# Side-chain changes in an antibody Fv against a GFA family protein

## The starting interface

The starting design was an antibody Fv modelled against the strands and loops of a GFA family protein from Gammaproteobacteria. All structures, and all judgements of whether a change helped, hurt or preserved binding, came from computation rather than measurement.

Target sequence: MSSKYGGCACGSVRYKVSGNPLSVHACHCTDCQTLSGSAFGLSMLLNAADIELTRGEPGINDFTASRDRMLRHYCPDCGVALWFSSPGDSSIVAVKPGTLDDTSSLRPIAHMWVRSAQPWLQLGDDVPVFQEQPTLAELLELAKKAGFG

Starting Fv, numbered sequentially along each chain: VH: DVQLQESGPSLVKPSQTLSLTCSVTGDPGRFYYWSWIRKFPGNRLEYMGFVNFAGVPKYNPSLKSRISITRDTSKNQYYLDLNSVTTEDTATYYCANGFLEYWGQGTLVTVSA VL: DIVLTQSPATLSVTPGNSVSLSCRASQSVKDFLHWYQQKSHESPRLLIKYADESVSGIPSRFSGSGSGTDFTLSINSVETEDFGMYFCQQRYDDHWTFGGGTKLEIK

In silico complex, binder last:
Amino acid sequence: MSSKYGGCACGSVRYKVSGNPLSVHACHCTDCQTLSGSAFGLSMLLNAADIELTRGEPGINDFTASRDRMLRHYCPDCGVALWFSSPGDSSIVAVKPGTLDDTSSLRPIAHMWVRSAQPWLQLGDDVPVFQEQPTLAELLELAKKAGFG
Amino acid sequence: DVQLQESGPSLVKPSQTLSLTCSVTGDPGRFYYWSWIRKFPGNRLEYMGFVNFAGVPKYNPSLKSRISITRDTSKNQYYLDLNSVTTEDTATYYCANGFLEYWGQGTLVTVSA
Amino acid sequence: DIVLTQSPATLSVTPGNSVSLSCRASQSVKDFLHWYQQKSHESPRLLIKYADESVSGIPSRFSGSGSGTDFTLSINSVETEDFGMYFCQQRYDDHWTFGGGTKLEIK
């Protein structure tokens, strides 16, 4: 995959992605609805080694949502979330791919937590749908079939 | 205020490992990359590499076989190890944040028999 | 490696006059070019980021210009506190490099 670029809304924090994503998926849980301020959270899983800052340094929020402690990496100037990671293991990060400069090819390979999805959504009929959360192994296997990894 | 301070030996013998510590005080949770830079006699600066927020390093290719940059976030400390040093590694060593806005005071390390 | 060539190597100036320092990259670095000052017995200090962006706490007499391969640091009305070494640095590719420096001498 060629390098992709992205950043926050105000331009203060910019980044480059140089590797293939491990997954792109949509989570419809109520935490992701709240964190995104939207119908769901779209996440692009990436090895941390494949992401590079090209401008600015994000701030980090360390907090607990429901039962999950997480690190939210955000622009200190405009507040946009760029990616999330786990406090204990940051080797994989969940990039918010709406922050990429080119979002035209983004498509989730799966939808999870659809039991709390907003009812007006039509999720398409050609990607797996999970009422709650798949295992990481299941998600990565589906992503491989879709050309990720 | 963020402050960085290098510490370690000022004299290292050839073939040994140069080991330095950078201690960070103030608000160290704001740093994303932790960098090491050195300045040779004659005013030549060389970027040595960094370790990022996830503990993933990236090194200057000319040093890649000899260098290790690591961190201990519980101590707010970052480390440089440079193996198999020669007199050509004599320099002032600086730690800094990722975009080199905050620098330590620097520590002169002499490599001599 | 991207090589940054700074000129002149030494620049002598009477306080109050203006100077320009040059940095030329061996290939385009877009605007990922930064300027540092280092006075005797001090650590480097960031003066200008991304070719022309000001840095908080830096006097307005310092300004930058250029893009691609040719960059200039300008100092209007040089003060005696400005003498020292000036370095450019690129952060465009995977291996960040510094220029060889320009020594600014007063008088």

Heavy Y32 lay against target L53, E57, P58, I60, H73 and W83, hydrogen bonding to the last two. Heavy Y33 and F99 covered the target stretch from L53 to E57, while heavy F53 rested on target H73 and V93. Salt bridges joined heavy K58 to target E52, and light D31 and E53 to target R55. Each variant was compared with the template, the best design up to that point.

## Heavy CDR1 and its neighbours

The first variant changed heavy R to V at position 30 and F to Y at position 31. Both original residues grazed target E57, and the arginine also reached P58. Predicted affinity decreased sharply. No reliable pose emerged, and such slight original contacts did not explain the loss.

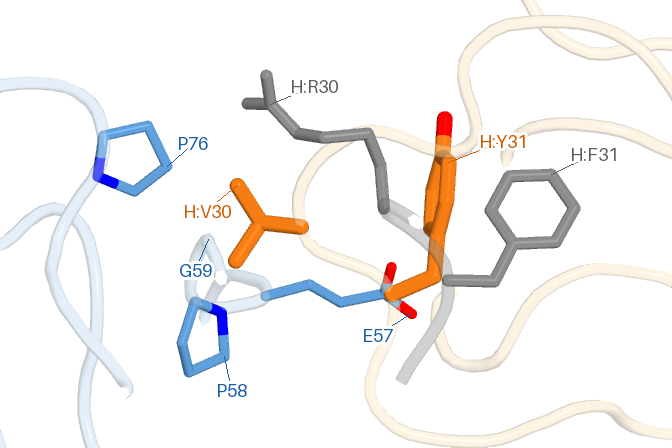
Heavy R to V at position 30 and F to Y at position 31 are overlaid on the template pose near target E57 and P58, with old side chains gray, new ones orange and target residues blue. The close-ups each come from a single predicted structure, whose polar contacts are dashed; the discussion ignores those that don't recur across predictions.

Three heavy changes followed: R to N at position 30, Y to F at position 32 and V to G at position 56. The arginine was peripheral, the tyrosine bonded to target H73 and W83, and the valine met target A49. This variant was far inferior by the score and could not be placed with confidence. Removing the tyrosine hydroxyl may have contributed, although that change was not isolated.

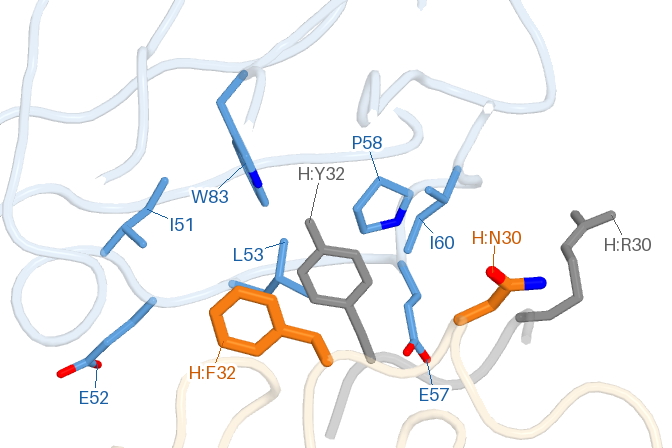
Heavy Y to F at position 32 and R to N at position 30 are shown with target L53, E57, P58, I60 and W83.

Heavy G to L at position 29 was paired with light F to Y at position 32, sites that brushed target I60 and T54, respectively. Predicted affinity was essentially unchanged, and the template was kept. Both new side chains made only marginal contact. Hydrogen bonds appeared from heavy N97 to target E57 and from light Y50 to the target G56 backbone, without evident net benefit.

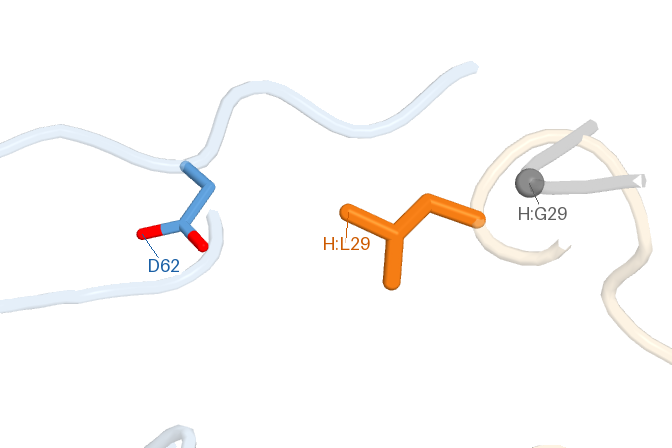
Heavy G to L at position 29 is shown with target D62.

## Around target R55 and E57

Light D to T at position 31 replaced a salt-bridge partner of target R55. The change was predicted to impair binding, and the pose became uncertain. Threonine carries no charge, so loss of the ion pair was the likely cause.

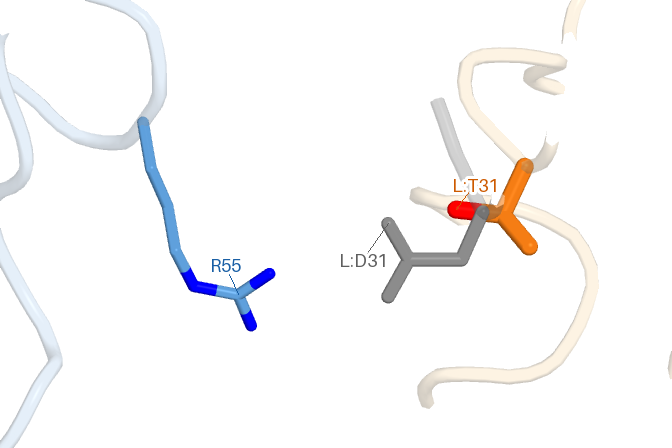
Light D to T at position 31 is shown with target R55.

Another variant combined heavy Y to R at position 33, heavy F to E at position 99 and light E to Q at position 53. The tyrosine had contacted target L53 and bonded to its backbone, the phenylalanine had spanned target L53 to E57, and the glutamate had paired with target R55. Predicted affinity increased, and this variant became the template.

Heavy R33 formed a salt bridge and a backbone hydrogen bond with target E57, heavy E99 lay against target G56 and E57, and light Y50 bonded to the target G56 backbone. Light Q53 scarcely reached target R55, and heavy Y32 lost contact with target I60 and H73. The new charge pair plausibly outweighed these losses, but no single change could be credited.

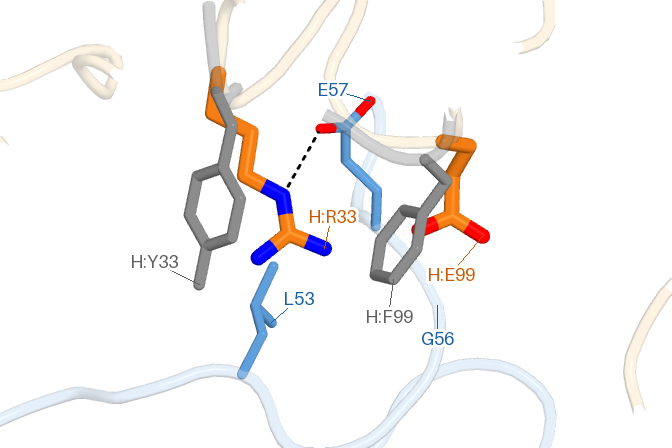
Heavy F to E at position 99 and Y to R at position 33 are shown near target L53, G56 and E57, with the old binder overlaid on the new pose.

## The heavy loops and light CDR1

Heavy G to R at position 29 added a long side chain where glycine had skimmed target I60. The score hardly moved, and the change was not retained. The arginine formed a salt bridge with target D62 but also approached target R69, so attraction and repulsion may have cancelled.

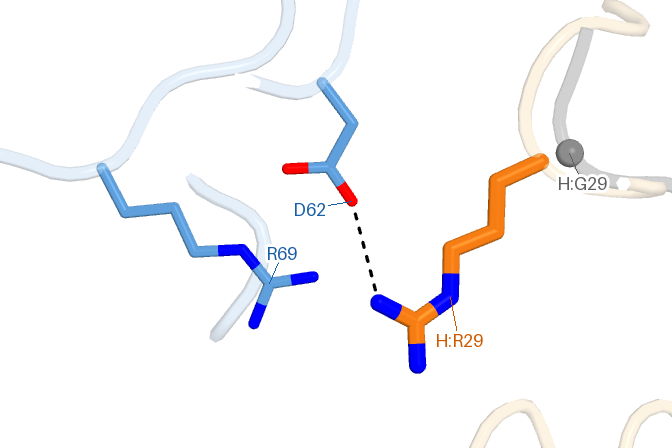
Heavy G to R at position 29 is shown with target D62 and R69.

The next variant carried heavy F to L at position 53, G to P at position 98 and E to L at position 99. The phenylalanine had covered target H73, S90 and V93, the glycine had grazed target E57, and the glutamate had met target G56 and E57. Together the changes were predicted to impair binding severely, and no dependable pose was found. Lost aromatic packing or a proline-constrained CDR3 could have been responsible.

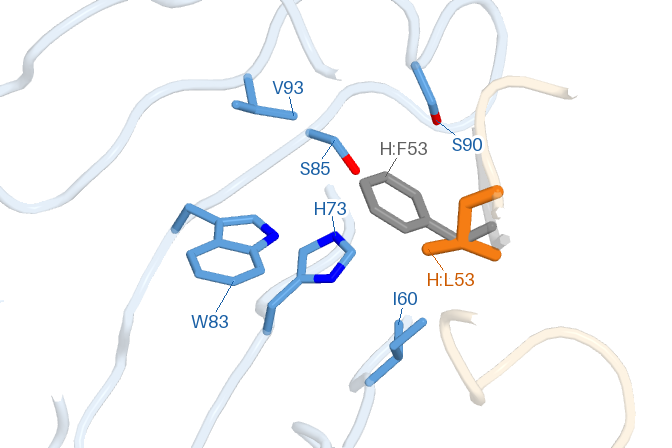
Heavy F to L at position 53 is overlaid on the template pose near target H73, S90 and V93.

Heavy R to K at position 30 was combined with light F to Y at position 32. In the template, the arginine shared a backbone-to-backbone hydrogen bond with target I60, and the phenylalanine lightly touched target T54 and R55. The variant was superior by the score, and both changes were carried forward.

Heavy K30 had no stable target contact, whereas light Y32 bonded to the target T54 backbone and leaned on R55. Heavy R33 exchanged its backbone hydrogen bond to target E57 for packing. The added hydroxyl offered a plausible explanation, but the same tyrosine had formed no such bond in the earlier neutral variant, so any benefit probably depended on its surroundings.

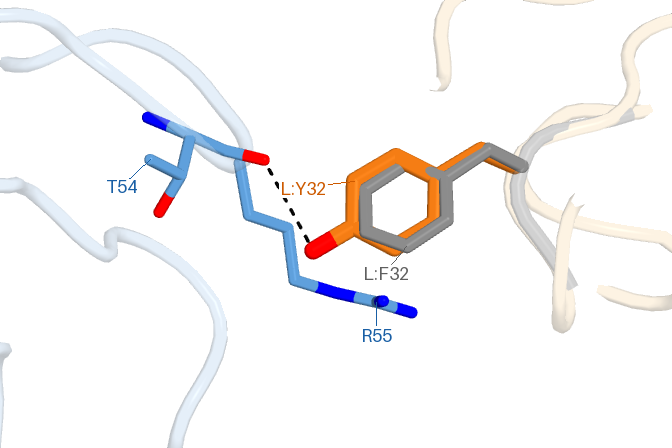
Light F to Y at position 32 is shown with target T54 and R55.

## Tyrosines of heavy CDR1 and light CDR2

Heavy Y to V at position 32 replaced a ring that, in this template, again made all its starting contacts, including the hydrogen bonds to target H73 and W83. Predicted affinity decreased. Valine still touched target E57, P58 and I60 and made a backbone hydrogen bond to E57, while heavy F53 gained contact with target W83. The shorter side chain no longer reached target L53, H73 or W83, which likely explained the decline.

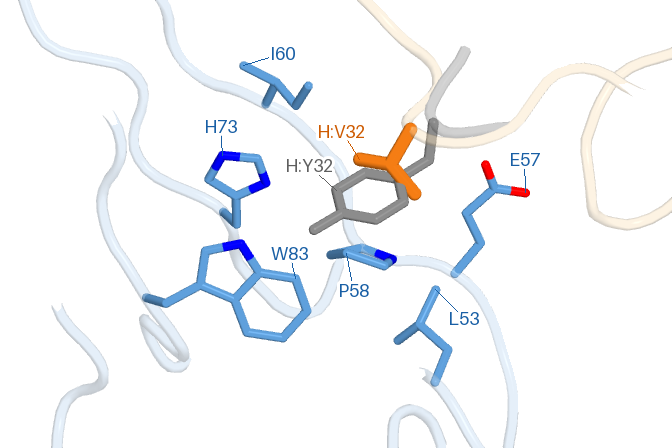
Heavy Y to V at position 32 is shown with target L53, E57, P58, I60, H73 and W83.

Light Y to F at position 50 accompanied light D to S at position 94. The tyrosine had rested on target R55 and bonded to the G56 backbone, and the aspartate had sat near the like-charged target E52. By the score, the pair was far inferior. Light F50 kept the packing but lost the bond, light S94 only grazed target E52, and heavy R33 lost its packing against target E57. Since relieving a repulsion would ordinarily help, the missing hydroxyl was the likelier cause, though it was not tested alone.

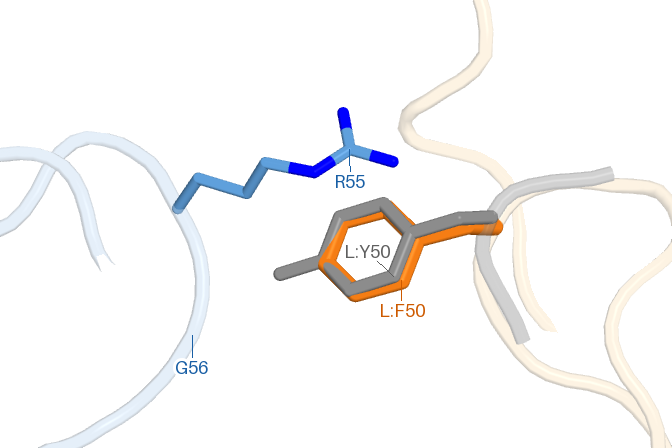
Light Y to F at position 50 is shown with target R55 and G56.

## The rim of the interface

Heavy G to D at position 55 altered a CDR2 residue with no persistent target contact. The change was predicted to improve binding and entered the template. The aspartate made no persistent contact either, so the contacts did not explain the gain. Loop shape or longer-range electrostatics may have been involved.

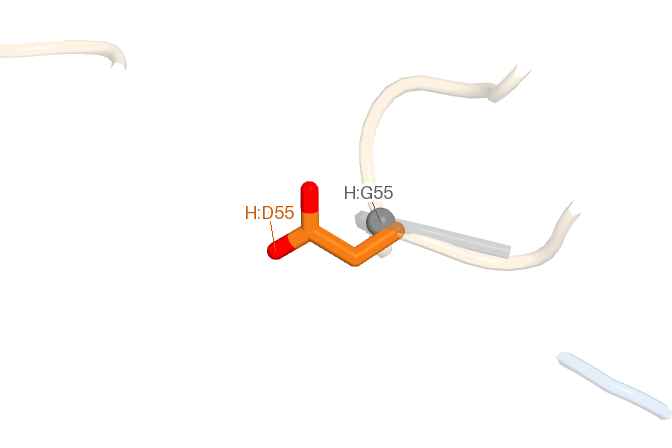
Heavy G to D at position 55 is shown, with no target residue close enough to draw.

Heavy G to R at position 29 was then paired with light D to T at position 52. Neither original residue steadily touched the target in this template. The variant was inferior by the score. The arginine only brushed target I60 and D62, the threonine stayed out of contact, and light Y32 recovered packing on target R55 that the template lacked. These contacts gave no clear reason for the decline.

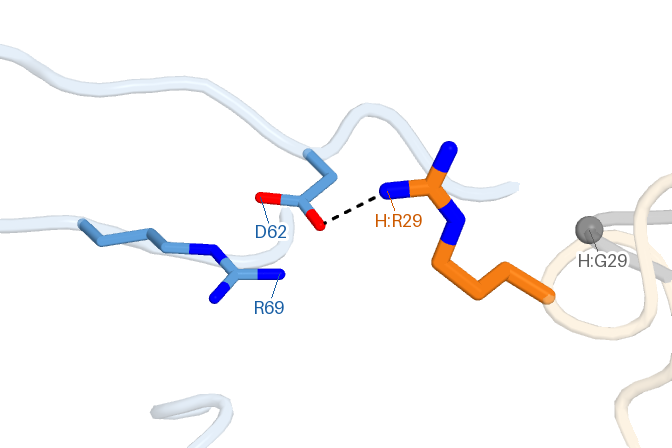
Heavy G to R at position 29 is shown beside target D62 and R69.

## The surfaces around target E57 and H73

Heavy G to R at position 98 replaced a CDR3 glycine in slight contact with target E57. A large decrease in predicted affinity followed. The new arginine hardly engaged target E57, while heavy R33 lost both its salt bridge and its packing there. Added contacts from heavy Y32 and relief of the repulsion between heavy E99 and target E57 did not compensate. The bulky side chain probably disturbed the existing charge pair.

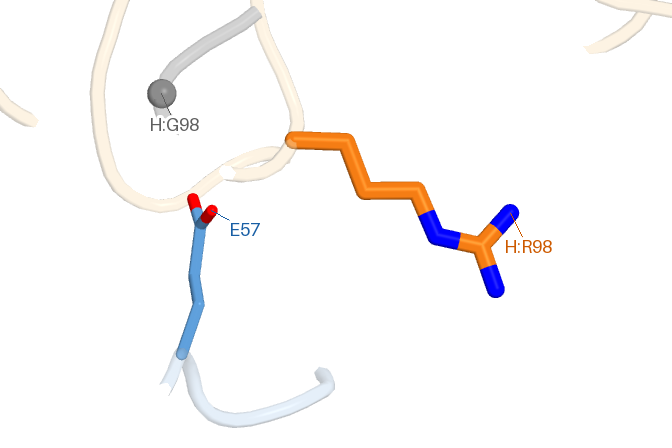
Heavy G to R at position 98 is shown near target E57, with the old binder overlaid on the new pose.

Heavy F to P at position 53 was combined with light Y to F at position 32. The former site had covered target H73, S90 and V93, and the latter had bonded to the target T54 backbone. The variant was far inferior by the score and yielded no trustworthy pose. It removed both an aromatic surface and a hydroxyl, and either loss could have mattered.

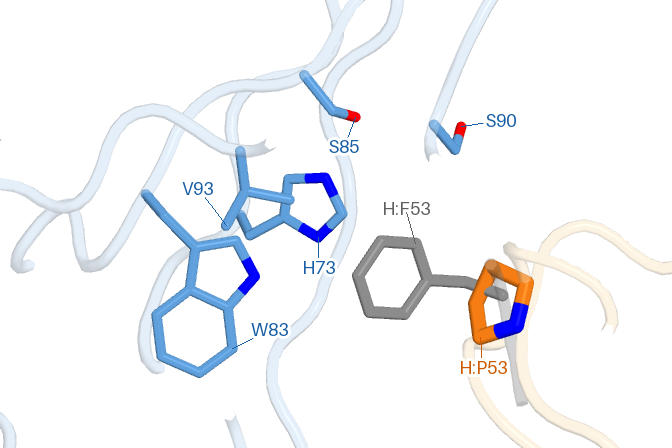
Heavy F to P at position 53 is overlaid on the template pose near target H73, S90 and V93.

Heavy F to R at position 53, heavy V to L at position 56 and light D to N at position 31 were made together. The old residues had contacted the target's H73 patch, A49 and R55, respectively. Predicted affinity decreased steeply, and the binding mode was unresolved. Replacing a packed ring with a charge and neutralising a salt-bridge partner were both plausible causes.

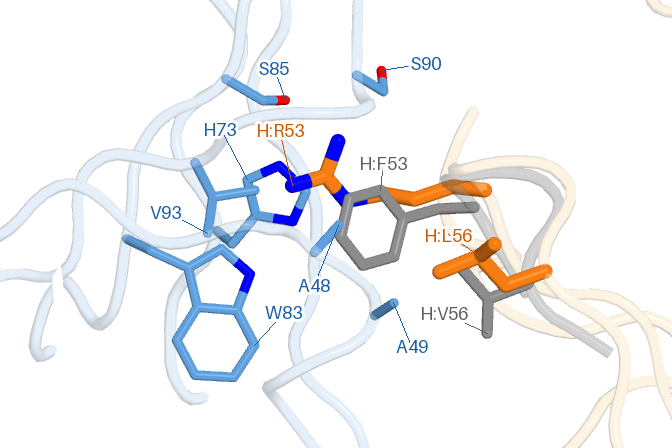
Heavy F to R at position 53 and V to L at position 56 are overlaid on the template pose near target A49, H73, S90 and V93.

Heavy R to S at position 33 was joined by heavy G to N at position 98. The arginine had lain against target L53 and paired with E57, which the glycine only grazed. These changes were predicted to impair binding greatly. Heavy S33 scarcely reached target E57, although heavy N98 and F31 now packed there. Heavy Y32 gained contacts with target E57 and W83 but lost I60 and H73. As with arginine at heavy position 98, the decline coincided with loss of the salt bridge, suggesting that other contacts were poor substitutes.

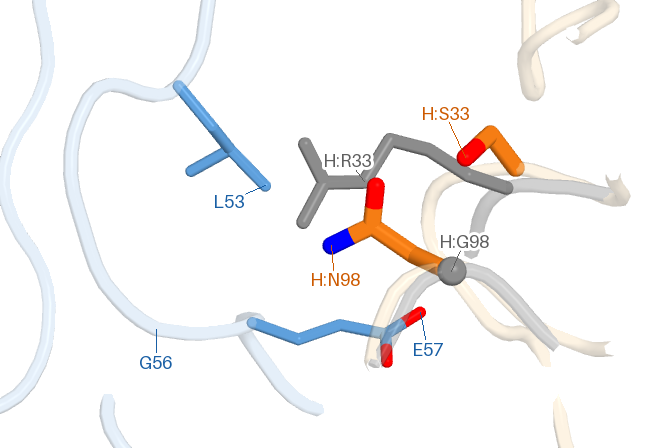
Heavy R to S at position 33 and G to N at position 98 are shown with target L53, G56 and E57.

## The whole interface

The best design was the template that acquired heavy D55. It also carried heavy K30, R33 and E99 and light Y32 and Q53. It was far superior to the starting design by the score, and its interface was predicted with confidence.

Final sequence: VH: DVQLQESGPSLVKPSQTLSLTCSVTGDPGKFYRWSWIRKFPGNRLEYMGFVNFADVPKYNPSLKSRISITRDTSKNQYYLDLNSVTTEDTATYYCANGELEYWGQGTLVTVSA VL: DIVLTQSPATLSVTPGNSVSLSCRASQSVKDYLHWYQQKSHESPRLLIKYADQSVSGIPSRFSGSGSGTDFTLSINSVETEDFGMYFCQQRYDDHWTFGGGTKLEIK

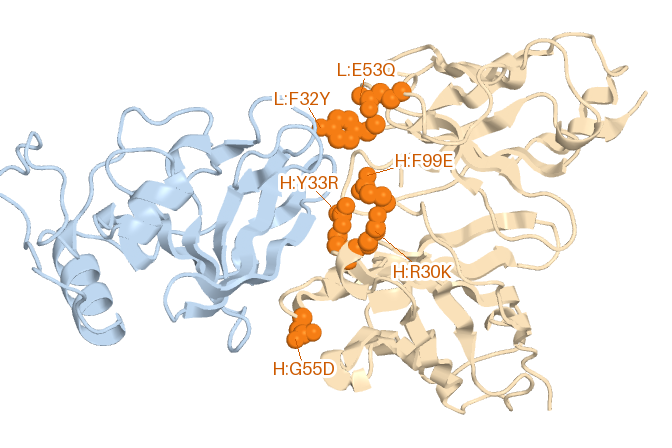
The final complex is shown with the target pale blue, the binder pale orange and side chains that differ from the start as orange spheres.

The predictions favored aromatic residues on the surface around target H73: a tyrosine at heavy 32 that could both pack and hydrogen bond and, judging from combined changes, a phenylalanine at heavy 53. They favored complementary charges, with heavy R33 facing target E57 and light D31 facing target R55. Heavy K58 also paired with target E52 but was never varied. Tyrosines at light 32 and 50 appeared to suit the target backbone at T54 and G56, and aspartate at heavy 55 was preferred without a steady contact.

The predictions argued against shrinking the aromatic side chains, removing their bonding hydroxyls, neutralising heavy R33 or light D31, and replacing heavy G98, although several of these lessons rested on changes made together. An extra salt bridge at the rim, close to a like charge, brought no predicted gain.